The target is a bacterial DUF5615 domain-containing protein.

Target sequence: MKPRFLLDENINRAIQRQLRRQHPSLEVLAVGDPGAPPSGTSDPDILNWIEENSYLLVTENRSTIPAHLSDHFASGRHIPGLFWVRPGAGVGRIIEELHLIWLASATEEYRDRTLFIPLD

Starting minibinder sequence: QFEQIKEEMKELRELIKKGAGREEFFKLLKKFVDEFLAQDPTEEAFEFFMTGVNEVIRAYRKANQ

This is the structural model for those sequences.
Amino acid sequence: MKPRFLLDENINRAIQRQLRRQHPSLEVLAVGDPGAPPSGTSDPDILNWIEENSYLLVTENRSTIPAHLSDHFASGRHIPGLFWVRPGAGVGRIIEELHLIWLASATEEYRDRTLFIPLD
Amino acid sequence: QFEQIKEEMKELRELIKKGAGREEFFKLLKKFVDEFLAQDPTEEAFEFFMTGVNEVIRAYRKANQ
């Protein structure tokens, strides 16, 4: 399956806009969009949503997601995958990285994994 | 130093080797995650910790296929 991305609420919306403009075939939603989890959706509900809908989560949230991931996995649940945005990464670099992931991989490669982007 | 993180991952791997059940494994993992986040870790420590967590969870799932 081609990767589909859900951008967490706090991710710079320029990333979504430029991804869509540069790569119209790439599916990207942000929290708060029609068809995406509403603004303010809890971490556990976001993790359930991405599991049910096969989206890869892109987030900067290091403070609460690791504990909720632990609970999610303890319940026997899975995630399609999660990307931590490295501090100080430029918008252009993140756009480029997400596009490369979309081009070069299948969603299934990231099952129950968290990775840091830009990849290195 | 990341020595504490290494010891915690080793302890989780030992639970896997002993055939610990899901409840016991994830109870210990949650304890380590909660304690780690409470330390307000640096980005370098966070990446190291989460890399270790990913590896032990994969090992746990493989052992329980």

No experiment stands behind the structures or binding outcomes described here; all are computed predictions.

## Trial 1: Arg22Gly and Val33Gly

What Arg22Gly and Val33Gly did to predicted binding was weaken it. Both positions lay on the binder's second helix, where Val33 had rested against target Pro66 and Ala67, while Arg22 had only grazed the target from Phe73 to Gly76. Neither glycine kept a steady contact. Lost packing and glycine's tendency to destabilize helices were both plausible causes. The starting design remained the baseline, the best design so far.

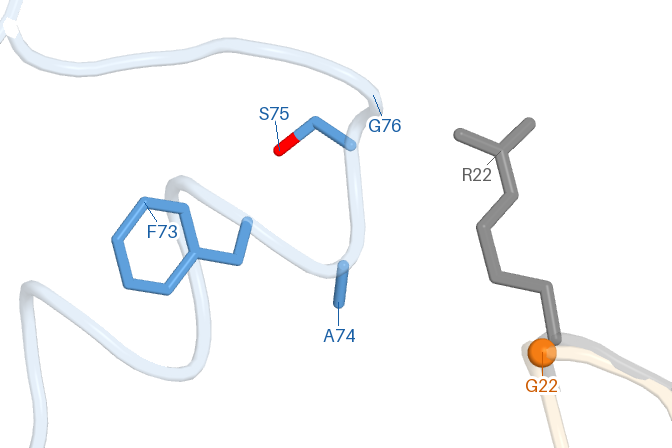
Arg22Gly beside target Phe73 to Gly76, with the old side chain in gray, the new residue in orange and target residues in blue. The close-ups each come from a single predicted structure, whose polar contacts are dashed; the text goes by what most predictions agree on, which may be fewer bonds.

## Trial 2: Leu37Ile and Glu47Arg

For Leu37Ile with Glu47Arg, the computed call was far worse. Ile37 kept the leucine's contact with target Pro66 and added Ser63. On the binder's third helix, however, Glu47 had formed a salt bridge with target Arg86, and Arg47 put a positive charge beside that same residue. Repulsion seemed the likelier cause, although neither replacement was tested alone.

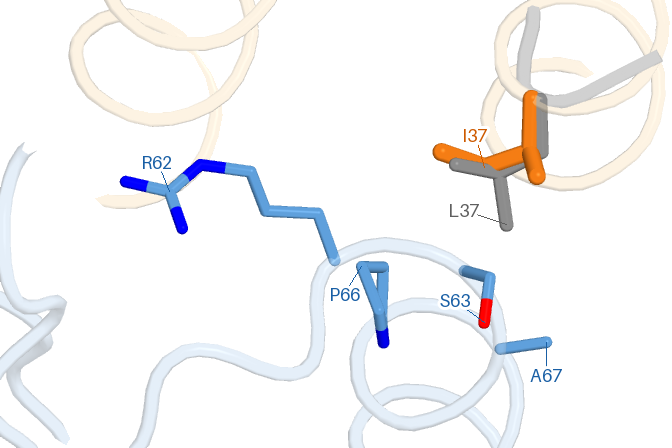
Leu37Ile with target Arg62, Ser63, Pro66 and Ala67.

## Trial 3: Leu37Phe and Phe46Ile

With Leu37Phe and Phe46Ile swapped in, the design ended up a far weaker predicted binder. In the baseline, Leu37 touched target Pro66, and Phe46, on the third helix, nestled among target Arg62, Pro66, Trp84 and Phe116. The variant could not be placed reliably on the target, so there were no new contacts to explain the loss.

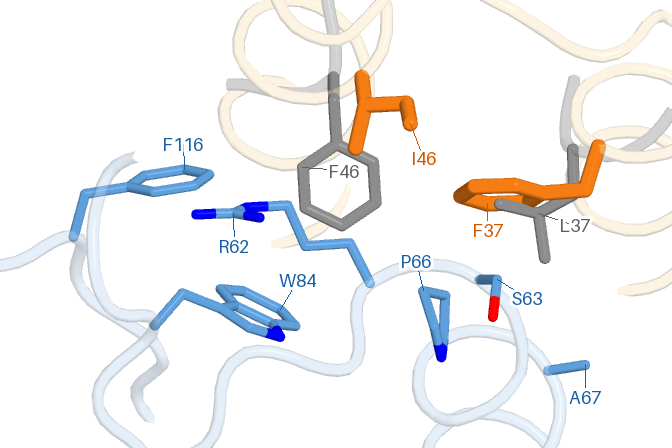
Leu37Phe and Phe46Ile with target Arg62, Pro66, Trp84, Phe116 and their neighbors.

## Trial 4: Phe46His

With Phe46His present, the binder's hold was expected to loosen greatly. Again no trustworthy bound arrangement emerged, but this time a single replacement was responsible. Histidine is smaller and more polar than phenylalanine, so it was probably a poor match for the nonpolar rings of target Pro66, Trp84 and Phe116.

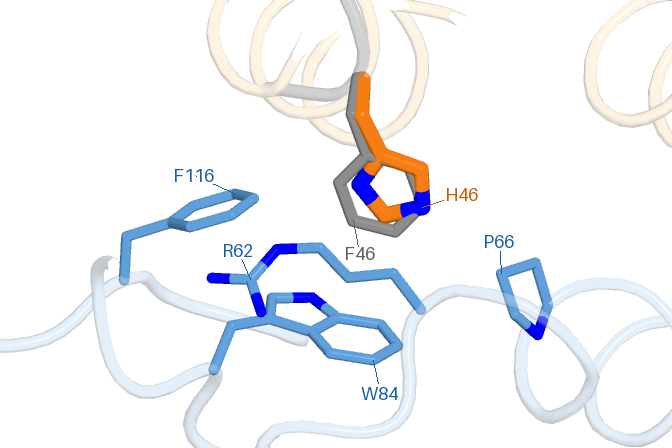
Phe46His, laid onto the baseline's pose, with target Arg62, Pro66, Trp84 and Phe116.

## Trial 5: Phe26Gly and Arg61Lys

Phe26Gly with Arg61Lys was marked as a far worse binder in prediction. Phe26, on the second helix, had covered target Phe73 and Ala74, whereas glycine scarcely reached Ala74. Lys61, on the third helix, preserved the arginine's salt bridge to target Asp112 and hydrogen bond to the Arg77 backbone, and added contacts with target Phe73 and His78. That left the missing ring as the main suspect, though binder Asn54 also lost a hydrogen bond to target Thr114.

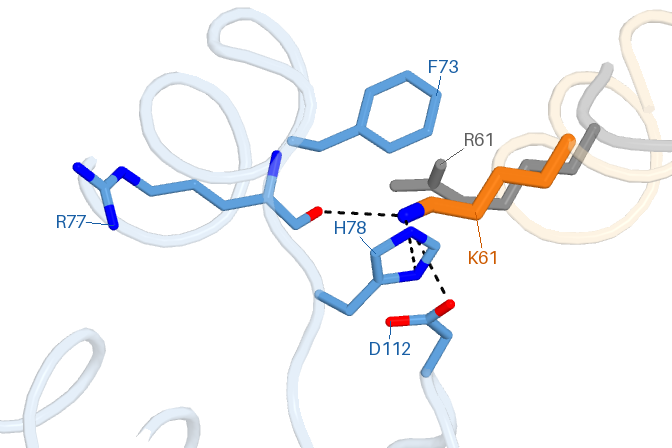
Arg61Lys with target Phe73, Arg77, His78 and Asp112.

## Trial 6: Glu47Leu and Asn54Thr

The modelled effect of Glu47Leu and Asn54Thr was to weaken binding. Leu47 still lay against target Phe116 but could not pair with Arg86. Farther along the third helix, Thr54 touched target Thr114 without the hydrogen bonds that asparagine had made. Each replacement thus gave up polar interactions, and either could have caused the decline.

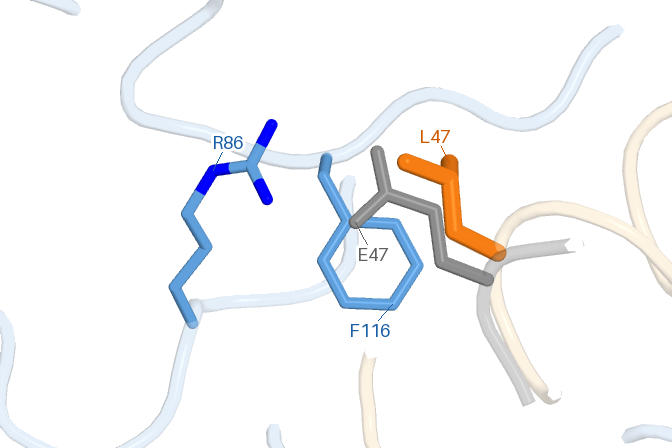
Glu47Leu with target Arg86 and Phe116.

## Trial 7: Leu37Lys and Glu47Asp

On Leu37Lys with Glu47Asp, the predicted verdict was far worse. The variant's position on the target was too uncertain for its contacts to be read. On chemical grounds, lysine might have been ill suited to nonpolar target Pro66, and aspartate might have been too short to reach target Arg86.

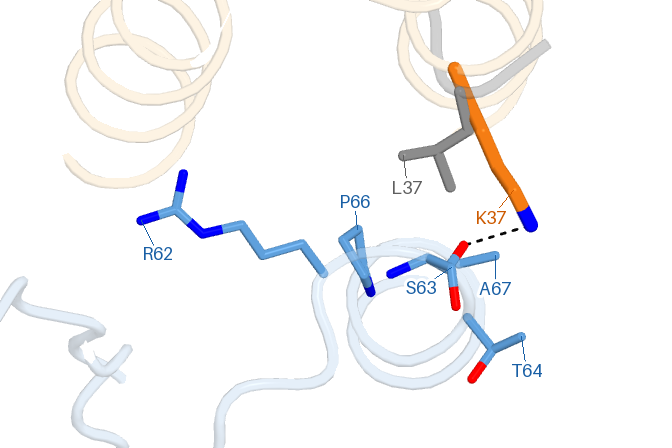
Leu37Lys with target Arg62, Ser63, Thr64, Pro66 and Ala67.

## Trial 8: Lys30Arg

Swapping in Lys30Arg produced a far stronger predicted binder. From the second helix, Lys30 had leaned on target Asp71 and formed a salt bridge with it. Arg30 kept the bridge and lay against target Ala67. Its broad, flat guanidinium group may have paired better with the carboxylate while letting the side chain settle on the target helix. This variant became the baseline.

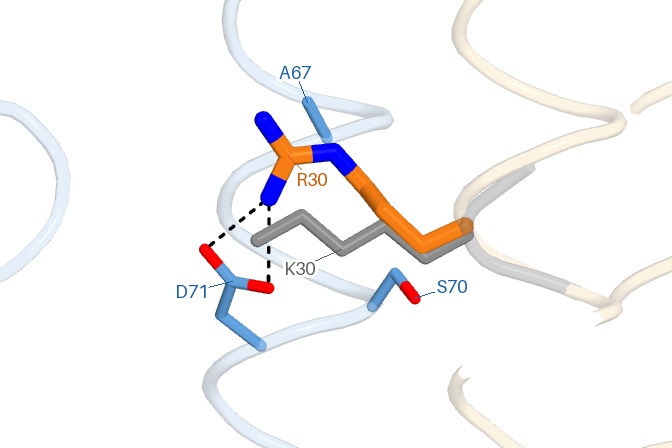
Lys30Arg with target Ala67, Ser70 and Asp71.

## Trial 9: Phe46Trp and Glu47Leu

Once Phe46Trp and Glu47Leu were present, the modelled hold loosened sharply. Trp46 retained the phenylalanine's neighbors and added a hydrogen bond to the backbone of target Arg62. Leu47 lost the salt bridge to target Arg86, and binder Glu43 switched its own bridge from target Arg62 to Arg86. The disturbed charge pairing, the bulkier ring or both could have outweighed the new hydrogen bond.

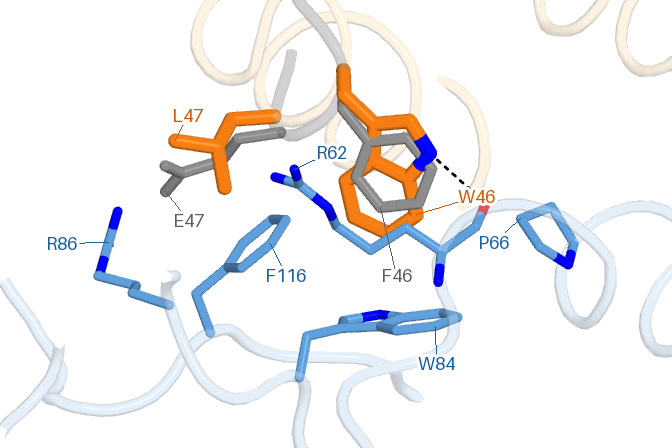
Phe46Trp and Glu47Leu with target Arg62, Pro66, Trp84, Arg86 and Phe116.

## Trial 10: Phe26Tyr and Glu47Asp

Phe26Tyr with Glu47Asp was rated a much poorer predicted binder. Tyr26 met target Phe73 and Ala74 just as phenylalanine had. Asp47 kept its charge but no longer bridged to target Arg86, and binder Glu43 lost its bridge to target Arg62. This suggested that reach mattered as well as charge at position 47, although a cost from the tyrosine hydroxyl could not be excluded.

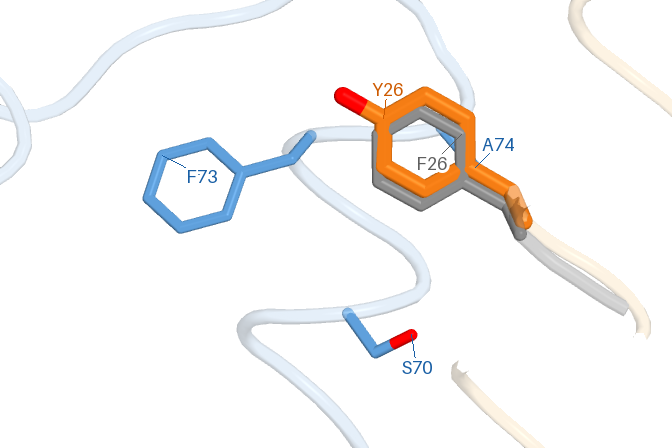
Phe26Tyr with target Ser70, Phe73 and Ala74.

## Trial 11: Arg58Glu and Arg61Leu

What Arg58Glu and Arg61Leu did to computed binding was strengthen it. Late in the third helix, Arg58 had sat near the similarly charged target Arg113, and glutamate turned that encounter into a salt bridge. Leu61 gave up the arginine's bonds to target Arg77 and Asp112 and simply rested against Asp112. Elsewhere, binder Arg22 gained a hydrogen bond to the backbone of target Phe73. Relief of repulsion was a plausible explanation, but the credit belonged to the pair, and both entered the baseline.

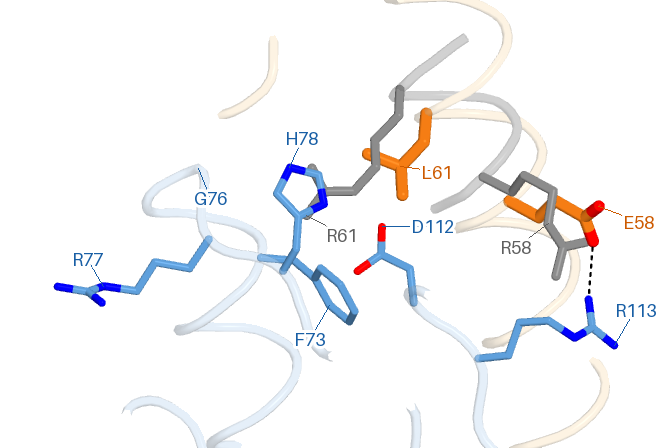
Arg58Glu and Arg61Leu with target Phe73, Arg77, Asp112, Arg113 and nearby residues.

## Trial 12: Leu61Phe

For Leu61Phe, the prediction was essentially no difference. The ring kept the contact with target Asp112 and extended to Phe73 and His78. The added contacts brought no clear benefit, for reasons the structure did not reveal, and the baseline kept Leu61.

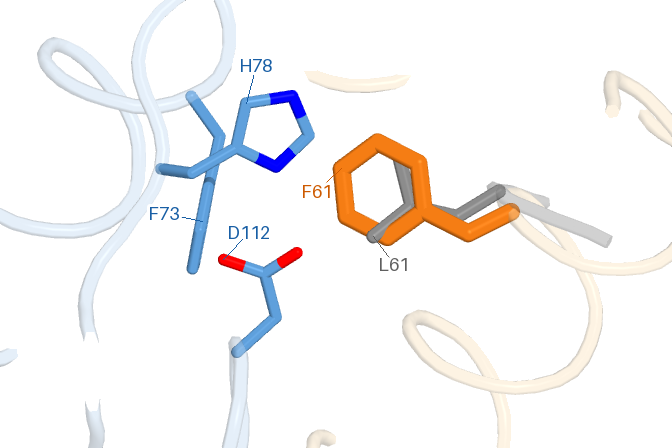
Leu61Phe with target Phe73, His78 and Asp112.

## Trial 13: Arg30Met and Glu58Asp

With Arg30Met and Glu58Asp swapped in, predicted binding ended up far weaker. Met30 touched target Ser70 and Asp71 but had no charge for a salt bridge. The shorter Asp58 lost the bridge to target Arg113 and found no other lasting contact. Either loss could have contributed.

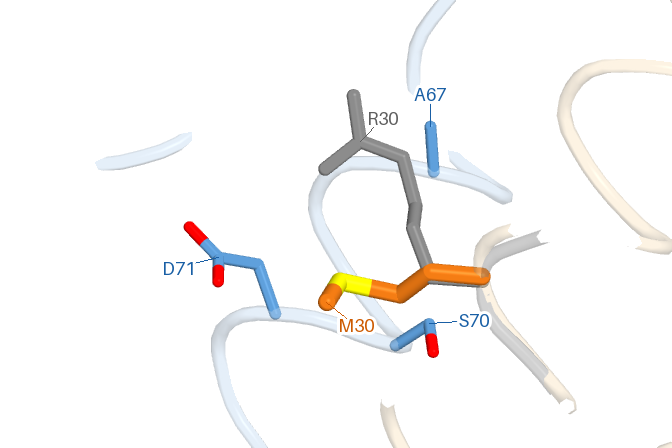
Arg30Met with target Ala67, Ser70 and Asp71.

## Trial 14: Arg30Trp

With Arg30Trp in place, the binder's grip was predicted to slacken greatly. Tryptophan lay against target Ala67 and Ser70, as the baseline arginine did, but the salt bridge to Asp71 was gone. This single replacement supported the inference that packing could not substitute for a positive charge here.

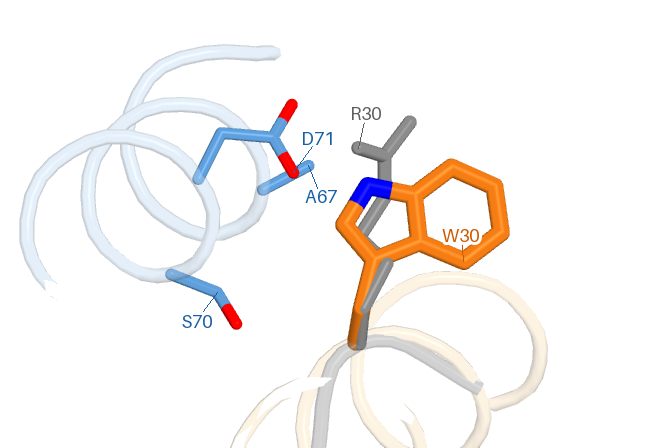
Arg30Trp with target Ala67, Ser70 and Asp71.

## Trial 15: Val33Ile and Glu58Leu

Val33Ile with Glu58Leu was marked as a better predicted binder. Ile33 brought a slightly larger side chain to the same target residues, Pro66 and Ala67. Leu58 exchanged the salt bridge for packing against target Asp112 and Arg113. Binder Asn54 traded a hydrogen bond to target Thr114 for one to the Asp112 backbone, and binder Leu61 reached target Phe73. Closer nonpolar fit at either site may have helped, and a negative charge at position 58 was evidently dispensable. Both replacements joined the baseline.

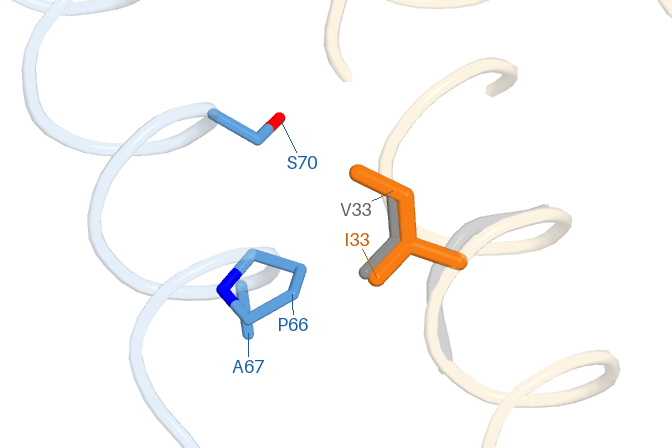
Val33Ile with target Pro66, Ala67 and Ser70.

## Trial 16: Glu43Trp and Ile57Val

Glu43Trp and Ile57Val left predicted binding about as it was. Early in the third helix, Trp43 replaced the salt bridge to target Arg62 with packing across Arg62, Arg86, Pro87 and Phe116, while binder Met50 lost touch with target Phe116. Val57 still met target Phe73, as isoleucine had. Gains and losses may have cancelled, and neither replacement was kept.

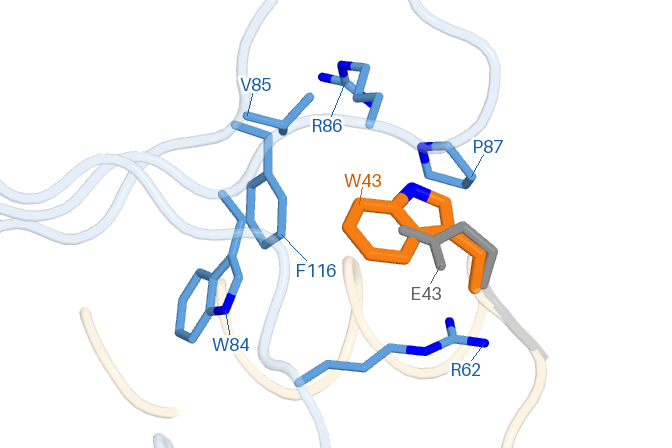
Glu43Trp with target Arg62, Trp84 to Pro87, and Phe116.

## Trial 17: Glu8Asp and Glu43Asp

The computed call on Glu8Asp with Glu43Asp was no real difference. Position 8, on the binder's first helix, had no steady target contact with either side chain. Asp43 preserved the salt bridge to target Arg62 and the contact with Pro87, which probably explained why the shorter acid was tolerated. The baseline was unchanged.

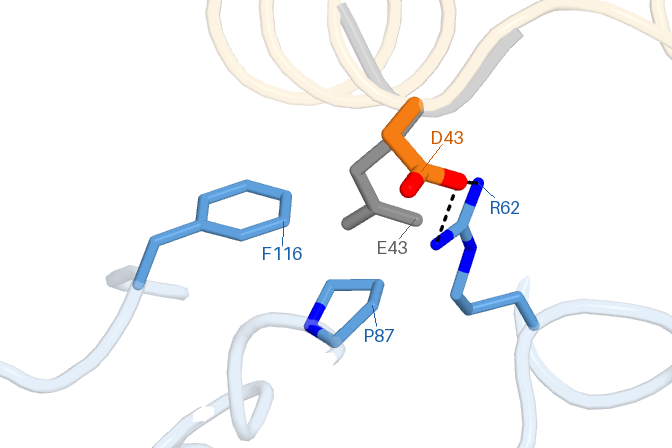
Glu43Asp with target Arg62, Pro87 and Phe116.

## Trial 18: Arg22Phe and Phe46His

Swapping in Arg22Phe and Phe46His gave a weaker predicted binder. Phe22 touched target Ala74 and Gly76 but lost the arginine's hydrogen bond to the Phe73 backbone. His46 bonded to the backbone of target Arg62 yet no longer met Pro66 or Trp84, and binder Glu43 lost its bridge to target Arg62. The reduced packing fitted the earlier result for histidine alone, though Phe22 might also have played a part. Neither replacement was kept.

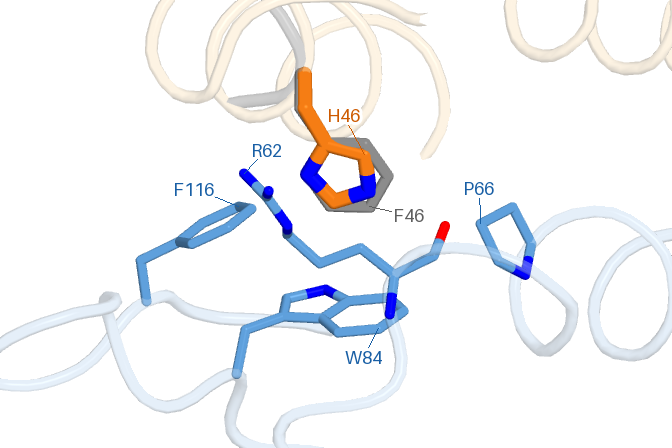
Phe46His with target Arg62, Pro66, Trp84 and Phe116.

## The final design and the target's preferences

The best design was the variant from trial 15, which differed from the start by Lys30Arg, Val33Ile, Arg58Leu and Arg61Leu. It was predicted to bind far better than the start, with a confidently modelled interface.

Final sequence: QFEQIKEEMKELRELIKKGAGREEFFKLLRKFIDEFLAQDPTEEAFEFFMTGVNEVILAYLKANQ

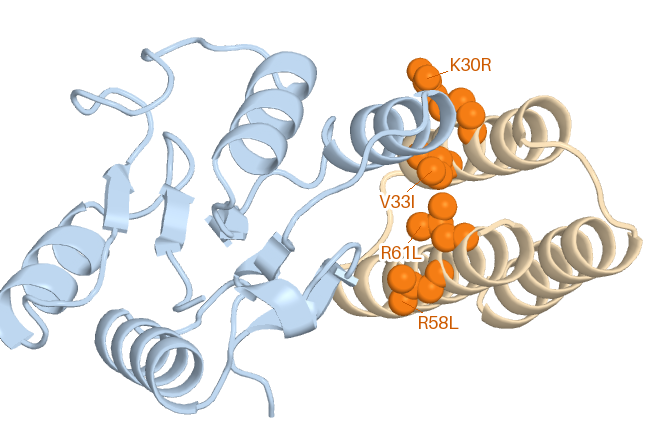
The whole final complex, with the target in pale blue, the binder in pale orange and the side chains that differ from the start as orange spheres.

On the binder's second helix, the predictions favored arginine at position 30, paired with target Asp71. Around it, nonpolar Phe26, Ile33 and Leu37 covered target Pro66, Ala67, Phe73 and Ala74, and Arg22 bonded to the target backbone.

On the third helix, they favored phenylalanine at position 46, against target Pro66, Trp84 and Phe116, with binder Met50 alongside. Paired replacements gave less direct support for a glutamate at 47 to reach target Arg86, a hydrogen-bonding asparagine at 54 near target Thr114, and nonpolar side chains at 58 and 61 by target Asp112. There was some latitude: position 43 accepted aspartate or tryptophan, 57 valine, and 61 phenylalanine.

The clearest choices to avoid were histidine at 46 and tryptophan at 30, each unfavorable on its own. The predictions also disfavored variants that put glycine on the second helix's contact face, otherwise replaced Phe46, gave up the salt bridges to target Asp71 or Arg86, or held a positive charge beside target Arg86 or Arg113.